# Reading the interface of a helical minibinder

We start with a 63-residue minibinder that lays its second and third helices against a Sulfurospirillum target, a dinitrogenase iron-molybdenum cofactor biosynthesis domain-containing protein. Every structure and binding outcome here is a computational estimate, and none has been measured.

Our target: MIAVPVKTEKGDVIAPLFGKANYFSLIDAQGHIATRECSVQGGMNVVPWLQNLGVKTVLLNHVGEKPFHALLGAGIDIYYVGKERIMLKEALDQLHKGTLEKVTVMNYMKLLGDDGDHHDSGGCGCGH

Our starting binder: SSFWDRLLDEVIEAMRTGDEEEIERIIRRILRENPGASTEEAIAFLRRVHRAYEEYKRERASQ

The predicted pose of the binder on its target:
């Protein structure tokens, strides 16, 4: 199952902050999309919530360092959708084409942060 | 600590293979197998891995 933070219950535009998103779109193996309201706050609480839903992959724009480590430890793959505004269905198409970058410990500072320790303090969801 | 130092050494050795998928598998295994580690310990470890990878790249670029 793929999860994507989205701005609204319509599930059309990807939310910029993983831990601040009010909604997640869930995509099953058949490509069925269901958008759910996130019942928890903060990236460290979002990760176990997604894990309990059977999520194995997340597409995201930004995530704080704490929830990043939690995603890795939970066995959830992370793909970067870029810094620009993007629609959910475009991001899914890029994932299936193999054009999204997978986020790893080797590249996460390049992809997610302009200054690795500052973006977490700037209101990422890791800091409740 | 010598515990985290040995785990870091395992990851650094994997870097010499050039196989990023293997490096990632080892890191994820370390995190999964050490659930008693605090969030701060795990983050410190990941930052050390990142720095070691950047140093590895610099050494290769200078050869």
């Amino acid at each position: 199952m793929i999860a994507v933070p989205v701005k609204t219950e319509k599930g059309d535009v990807i939310a910029p902050l993983f831990g601040k998103a009010n909604y997640f779109s869930l995509i099953d193996a058949q490509g069925h999309i269901a958008t759910r309201e996130c019942s928890v706050q903060g990236g460290m609480n979002v990760v176990p919530w997604l894990q309990n839903l059977g999520v194995k992959t997340v597409l995201l724009n930004h995530v704080g360092e704490k929830p990043f480590h939690a995603l890795l430890g939970a066995g959830i793959d992370i793909y970067y959708v870029g810094k620009e505004r993007i629609m959910l269905k475009e991001a899914l198409d890029q994932l299936h084409k193999g054009t999204l970058e997978k986020v790893t410990v080797m590249n996460y500072m390049k992809l997610l942060g302009d200054d690795g320790d500052h973006h977490d303090s700037g209101g990422c969801g890791c800091g409740h | 600590s010598s515990f985290w130092d040995r785990l870091l050494d395992e990851v650094i050795e994997a870097m010499r293979t050039g196989d990023e998928e293997e490096i990632e598998r080892i890191i994820r295994r370390i995190l999964r197998e050490n659930p008693g580690a605090s969030t701060e310990e795990a983050i410190a470890f990941l930052r050390r891995v990142h720095r070691a990878y950047e140093e590895y790249k610099r050494e290769r670029a200078s050869q």

Binder helix 2 reaches from the target's Thr104–Met106 loop across to Leu72, Ile76 and Asp77. Binder helix 3 runs along the target helix bearing Glu65, Lys66 and His69, then meets Val105, Met106, Tyr108 and Met109. We build each variant on the best design so far and compare it with that design.

## Leu31Phe

On binder helix 2, Leu31 rests against the target's Leu72 and Gly73. For the Leu31Phe variant, predicted affinity falls relative to the starting design.

The ring touches only Leu72, and farther away, binder Glu40 loses its salt bridge and His50 its hydrogen bond. The extra bulk may disturb how the helices sit. We keep leucine.

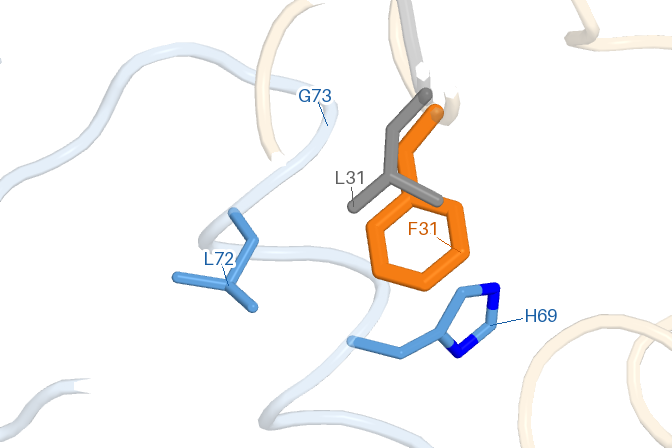
Leu31Phe, with the old side chain in gray, the new one in orange, and target His69, Leu72 and Gly73 in blue. Each close-up shows one of several predicted models, with close polar atoms joined by dashes; the text goes by what most predictions agree on, which may be fewer bonds.

## Ile27Val

One turn back, binder Ile27 leans on Val105 in the target's loop. Ile27Val leaves the binder's modelled hold on the target tighter.

Valine still touches Val105, while binder Glu24 gains a hydrogen bond to that residue's backbone and binder Leu46 reaches target Phe68. Removing one carbon plausibly lets the surfaces settle together. We carry Val27 forward.

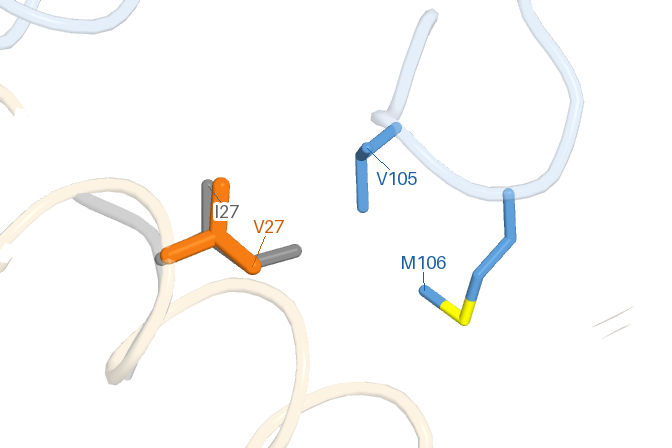
Ile27Val beside target Val105 and Met106.

## Ile43Trp

Now to helix 3, where binder Ile43 lies against the target's Glu65 and Lys66. The Ile43Trp variant is predicted to bind far less tightly than the best design so far.

No reliable arrangement of the complex emerges, so we have no new contacts to inspect. Perhaps the rigid indole is too large to fit against the target helix. Isoleucine stays.

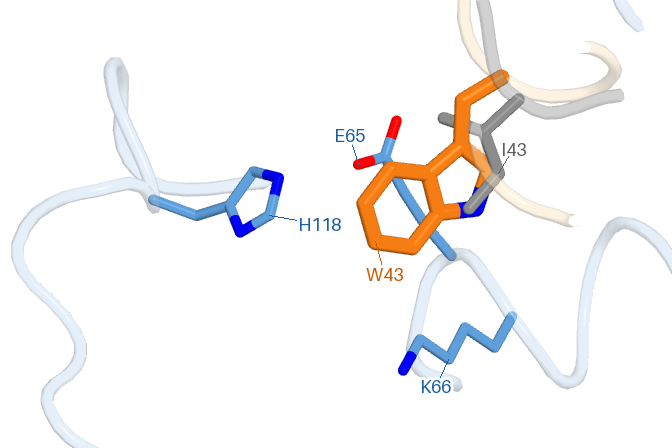
Ile43Trp with target Glu65, Lys66 and His118.

## Leu31Thr

We return to binder Leu31, which now touches just Leu72 on the target. As far as computed binding goes, Leu31Thr is strongly detrimental.

Threonine contacts both His69 and Leu72, but binder Thr39 loses its packing against His69, and His50 loses its hydrogen bond. Threonine is shorter, more polar and less comfortable in a helix. Taken with phenylalanine, it suggests that leucine's size and hydrophobic shape suit this spot, and we retain Leu31.

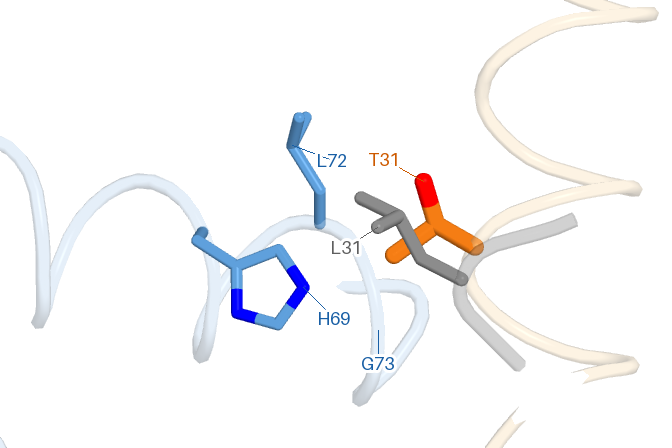
Leu31Thr near target His69, Leu72 and Gly73.

## Arg47Asn

Binder Arg47, on helix 3, forms a salt bridge with target Glu65 and lies against Met109. For Arg47Asn, expected affinity falls sharply.

Asparagine keeps the Met109 contact and hydrogen-bonds to target Tyr108, but the salt bridge disappears, as does binder His50's hydrogen bond. A short, neutral amide apparently cannot replace arginine's reach and charge. We keep arginine.

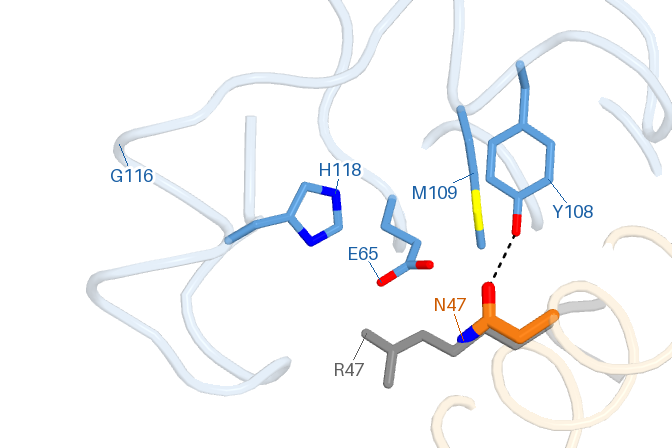
Arg47Asn among target residues including Glu65, Tyr108 and Met109.

## Ile43Met

Next, methionine replaces binder Ile43, still lying against target Glu65 and Lys66. Ile43Met leaves the predicted grip on the target tighter.

Methionine touches Glu65, Phe68, His69 and Tyr108, probably because its flexible, unbranched chain can thread toward those rings. The gain comes even though some contacts go, including binder Arg28's salt bridge to target Asp77. Met43 joins Val27 in the best design so far.

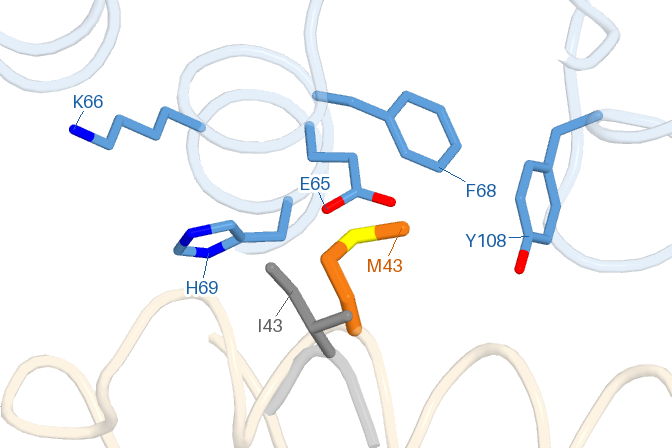
Ile43Met with target Glu65, Lys66, Phe68, His69 and Tyr108.

## Met15Ile

Over on helix 1, binder Met15 has no consistent contact with the target. The Met15Ile variant is modelled to bind about as tightly as the best design so far.

Isoleucine also stays off the interface, which likely explains the result, although binder Ile23 picks up a contact with target Met106. We leave Met15 in place.

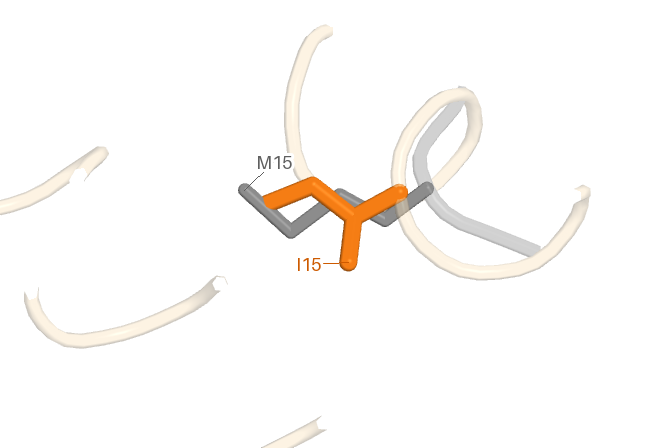
Met15Ile, with no target residue near enough to draw.

## Thr39Val

On helix 3, binder Thr39 touches target Glu65, Lys66 and His69, and hydrogen-bonds to that histidine. For predicted binding, Thr39Val is very harmful.

The binder shifts on the target. Valine now meets His69, Val105 and Tyr108, bonding to His69 through its backbone, while binder Met43 loses Glu65 and Phe68. Since valine and threonine are nearly the same shape, we can infer that the hydroxyl helps position the helix. Threonine stays.

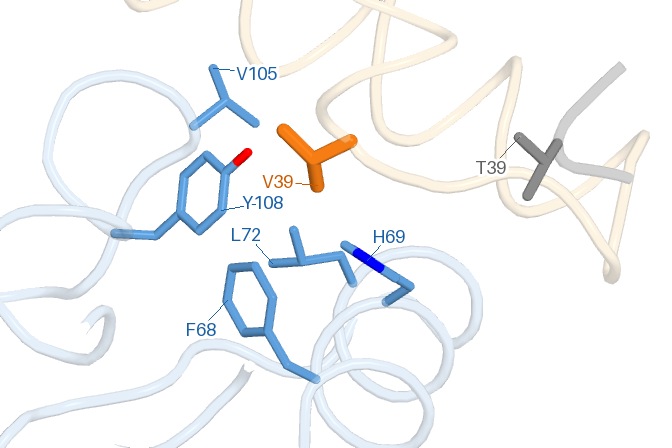
Thr39Val near target His69, Val105 and Tyr108, with the old binder laid onto the new pose.

## Leu46Arg/Tyr53Trp

Here we make two substitutions on helix 3. Binder Leu46 nestles against target Phe68 and Leu72, and binder Tyr53 rests on Met106. For Leu46Arg/Tyr53Trp, computed affinity drops steeply.

The binder cannot be placed with any confidence. Putting a charge into a hydrophobic patch is a plausible cause, but the larger ring at 53 could also contribute. We take neither substitution.

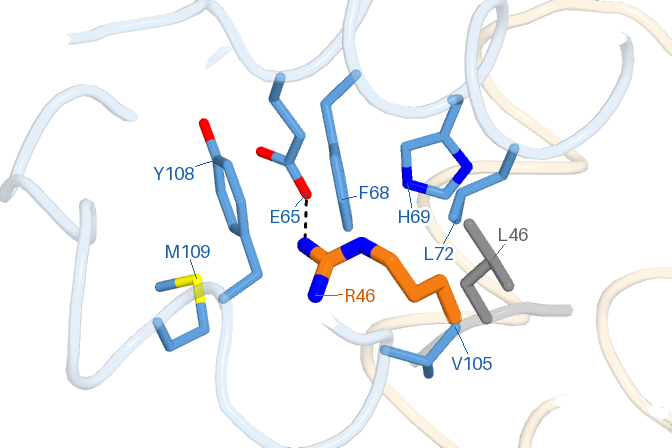
Leu46Arg amid target residues including Phe68, His69, Leu72 and Val105.

## Glu20Gln/Arg28Ala

On helix 2, binder Glu20 touches target Met106, while binder Arg28 lies along Leu72 and hydrogen-bonds to the backbones of Leu72 and Ile76. Glu20Gln/Arg28Ala leaves the modelled hold much looser.

Glutamine preserves the Met106 contact, but alanine only grazes Leu72 and Gly73. The lost hydrogen bonds are the likelier explanation, though the pair does not isolate them. We keep both original residues.

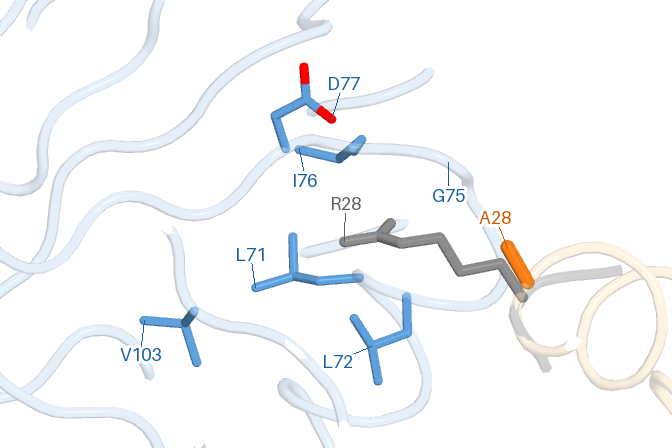
Arg28Ala facing target residues including Leu72, Ile76 and Asp77.

## Leu7Ala/Met43Val

Binder Leu7, on helix 1, makes no lasting target contact, whereas Met43 meets target Glu65, Phe68, His69 and Tyr108. The Leu7Ala/Met43Val variant is expected to bind about as tightly as the best design so far.

Alanine remains off the interface, and valine touches Glu65 and Lys66. Meanwhile, binder Arg28 recovers its salt bridge to Asp77 and binder Leu46 regains His69, possibly offsetting the shorter reach. Neither substitution is adopted from this variant.

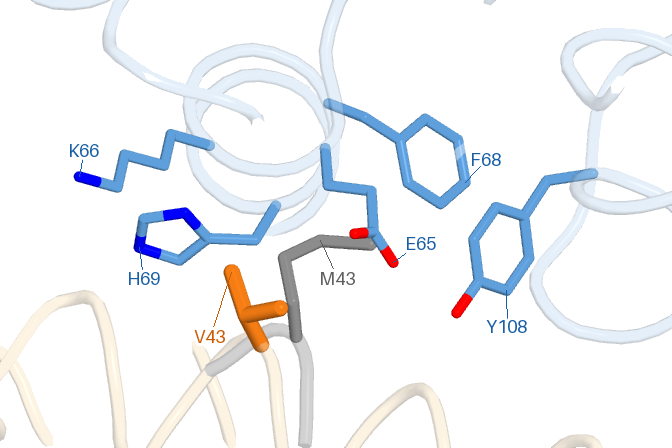
Met43Val beside target Glu65, Lys66, Phe68, His69 and Tyr108.

## Arg32Val/Met43Leu

Binder Arg32, on helix 2, touches target Gly73, and we change it together with Met43 and its contacts along the target helix. In terms of predicted binding, Arg32Val/Met43Leu is severely detrimental.

Valine still touches Gly73, and leucine meets Glu65, Lys66 and His69. However, binder Arg28 loses its hydrogen bond to Leu72, and binder Thr39 its bond to His69. Those losses may matter, but we cannot assign them to either substitution. We set the pair aside.

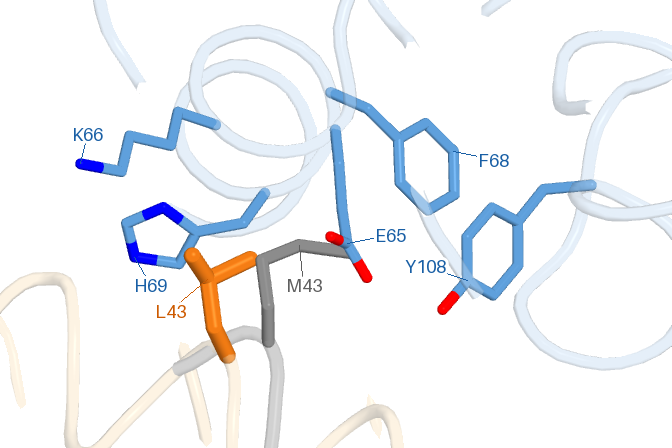
Met43Leu with target Glu65, Lys66, Phe68, His69 and Tyr108.

## Ala42Lys/Met43Val

Now we change neighbors on helix 3: binder Ala42, which touches target His69, and Met43, which spans Glu65, Phe68, His69 and Tyr108. For Ala42Lys/Met43Val, predicted affinity rises.

Lysine lies against His69, and valine meets Glu65, Lys66 and His69. Binder Arg28's salt bridge to Asp77 returns, as does binder Leu46's contact with His69. Lysine's long chain may help enclose the histidine, but valine's earlier appearance included Leu7Ala, so neither substitution has been tested alone. We carry both forward with Val27.

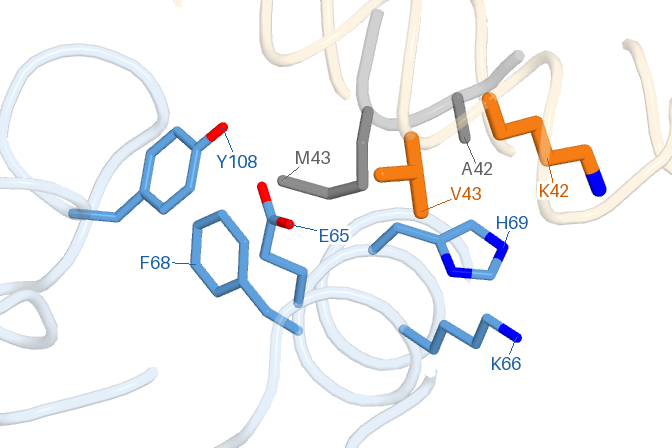
Ala42Lys/Met43Val near target Glu65, Lys66, Phe68, His69 and Tyr108.

## His50Tyr

Farther along helix 3, binder His50 hydrogen-bonds to the backbone of target Val105 and touches Tyr108 and Met109. His50Tyr leaves the computed hold roughly as it was.

Tyrosine gives up that bond but spreads across target Met106 through Met109, and binder Arg47 gains a backbone hydrogen bond to Tyr108. The trade seems about even, so histidine stays.

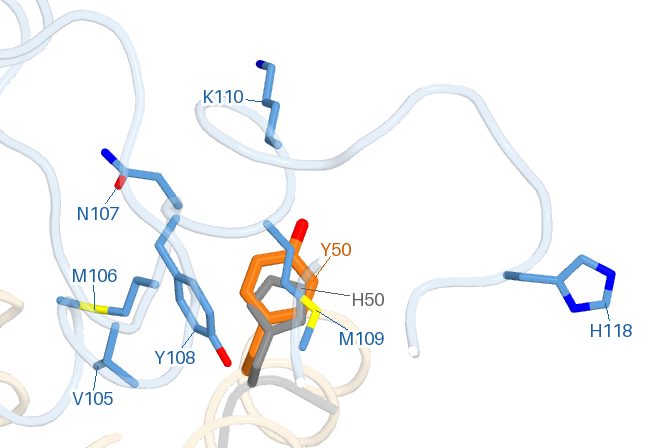
His50Tyr alongside the target stretch from Val105 to Lys110.

## Arg47Phe

Binder Arg47 lies against target Glu65 and Met109, pairing its charge with the glutamate. The Arg47Phe variant is predicted to bind far more weakly than the best design so far.

Phenylalanine touches His69 instead, and the whole binder moves. Helix 2 loses contacts with target Val105, and binder Arg28 ends up near the like charge of target Lys102. As with asparagine, removing the salt bridge appears to release an anchor. We retain arginine.

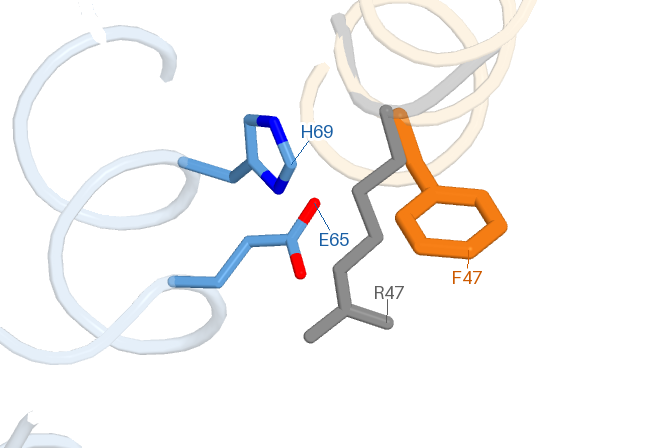
Arg47Phe with target Glu65 and His69, the old binder overlaid on the new pose.

## Glu20Lys

Binder Glu20 rests against target Met106, and this substitution reverses its charge. As far as modelled binding goes, Glu20Lys is essentially neutral.

Lysine touches the same methionine, and the other contacts hold, suggesting that charge matters little here. We keep glutamate.

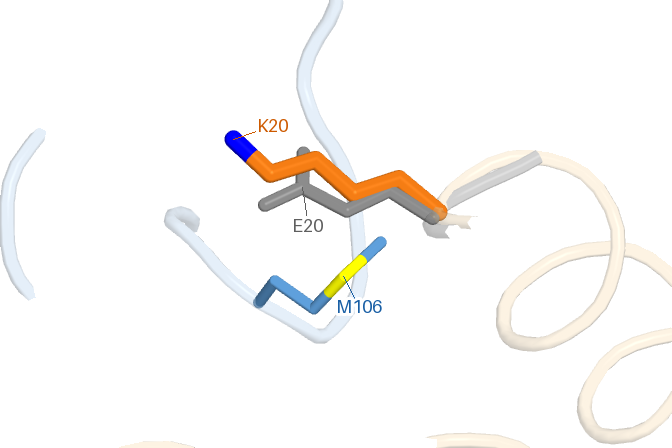
Glu20Lys next to target Met106.

## Ile27Val/Ala42Lys/Ile43Val in the complex

Our best design overall differs from the start by Ile27Val/Ala42Lys/Ile43Val. It is predicted to bind far better than the starting design, with a confidently modelled interface.

Its sequence: SSFWDRLLDEVIEAMRTGDEEEIERIVRRILRENPGASTEEKVAFLRRVHRAYEEYKRERASQ

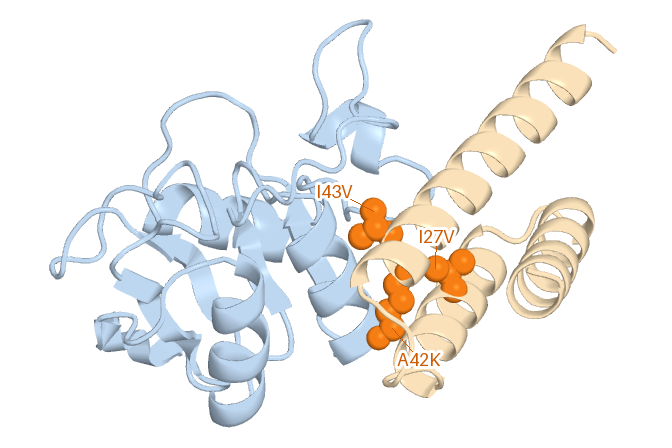
The whole final complex, with the target in pale blue, the binder in pale orange, and side chains that differ from the start as orange spheres.

So what does this target want? The predictions favor moderately sized hydrophobic side chains in the middle of the interface: binder Val27 on target Val105, Leu31 on Leu72, and Leu46 among Phe68, His69, Leu72 and Val105. Around target His69, they favor binder Lys42 together with Val43, although methionine also serves at 43 beside Ala42.

They also favor polar anchors around that packing. Binder Thr39 offers a small hydroxyl-bearing side chain beside target His69, and Arg47 a long, positive one for Glu65. Binder Arg28 probably plays a similar role at the backbones of Leu72 and Ile76, though that evidence comes from a paired change. There is more freedom at binder positions 15, 20 and 50, which accept isoleucine, lysine and tyrosine, respectively.

The predictions argue against phenylalanine or threonine at 31, tryptophan at 43, and removing the hydroxyl at 39 or the arginine at 47. More tentatively, they warn against putting a charge at 46 or trimming Arg28.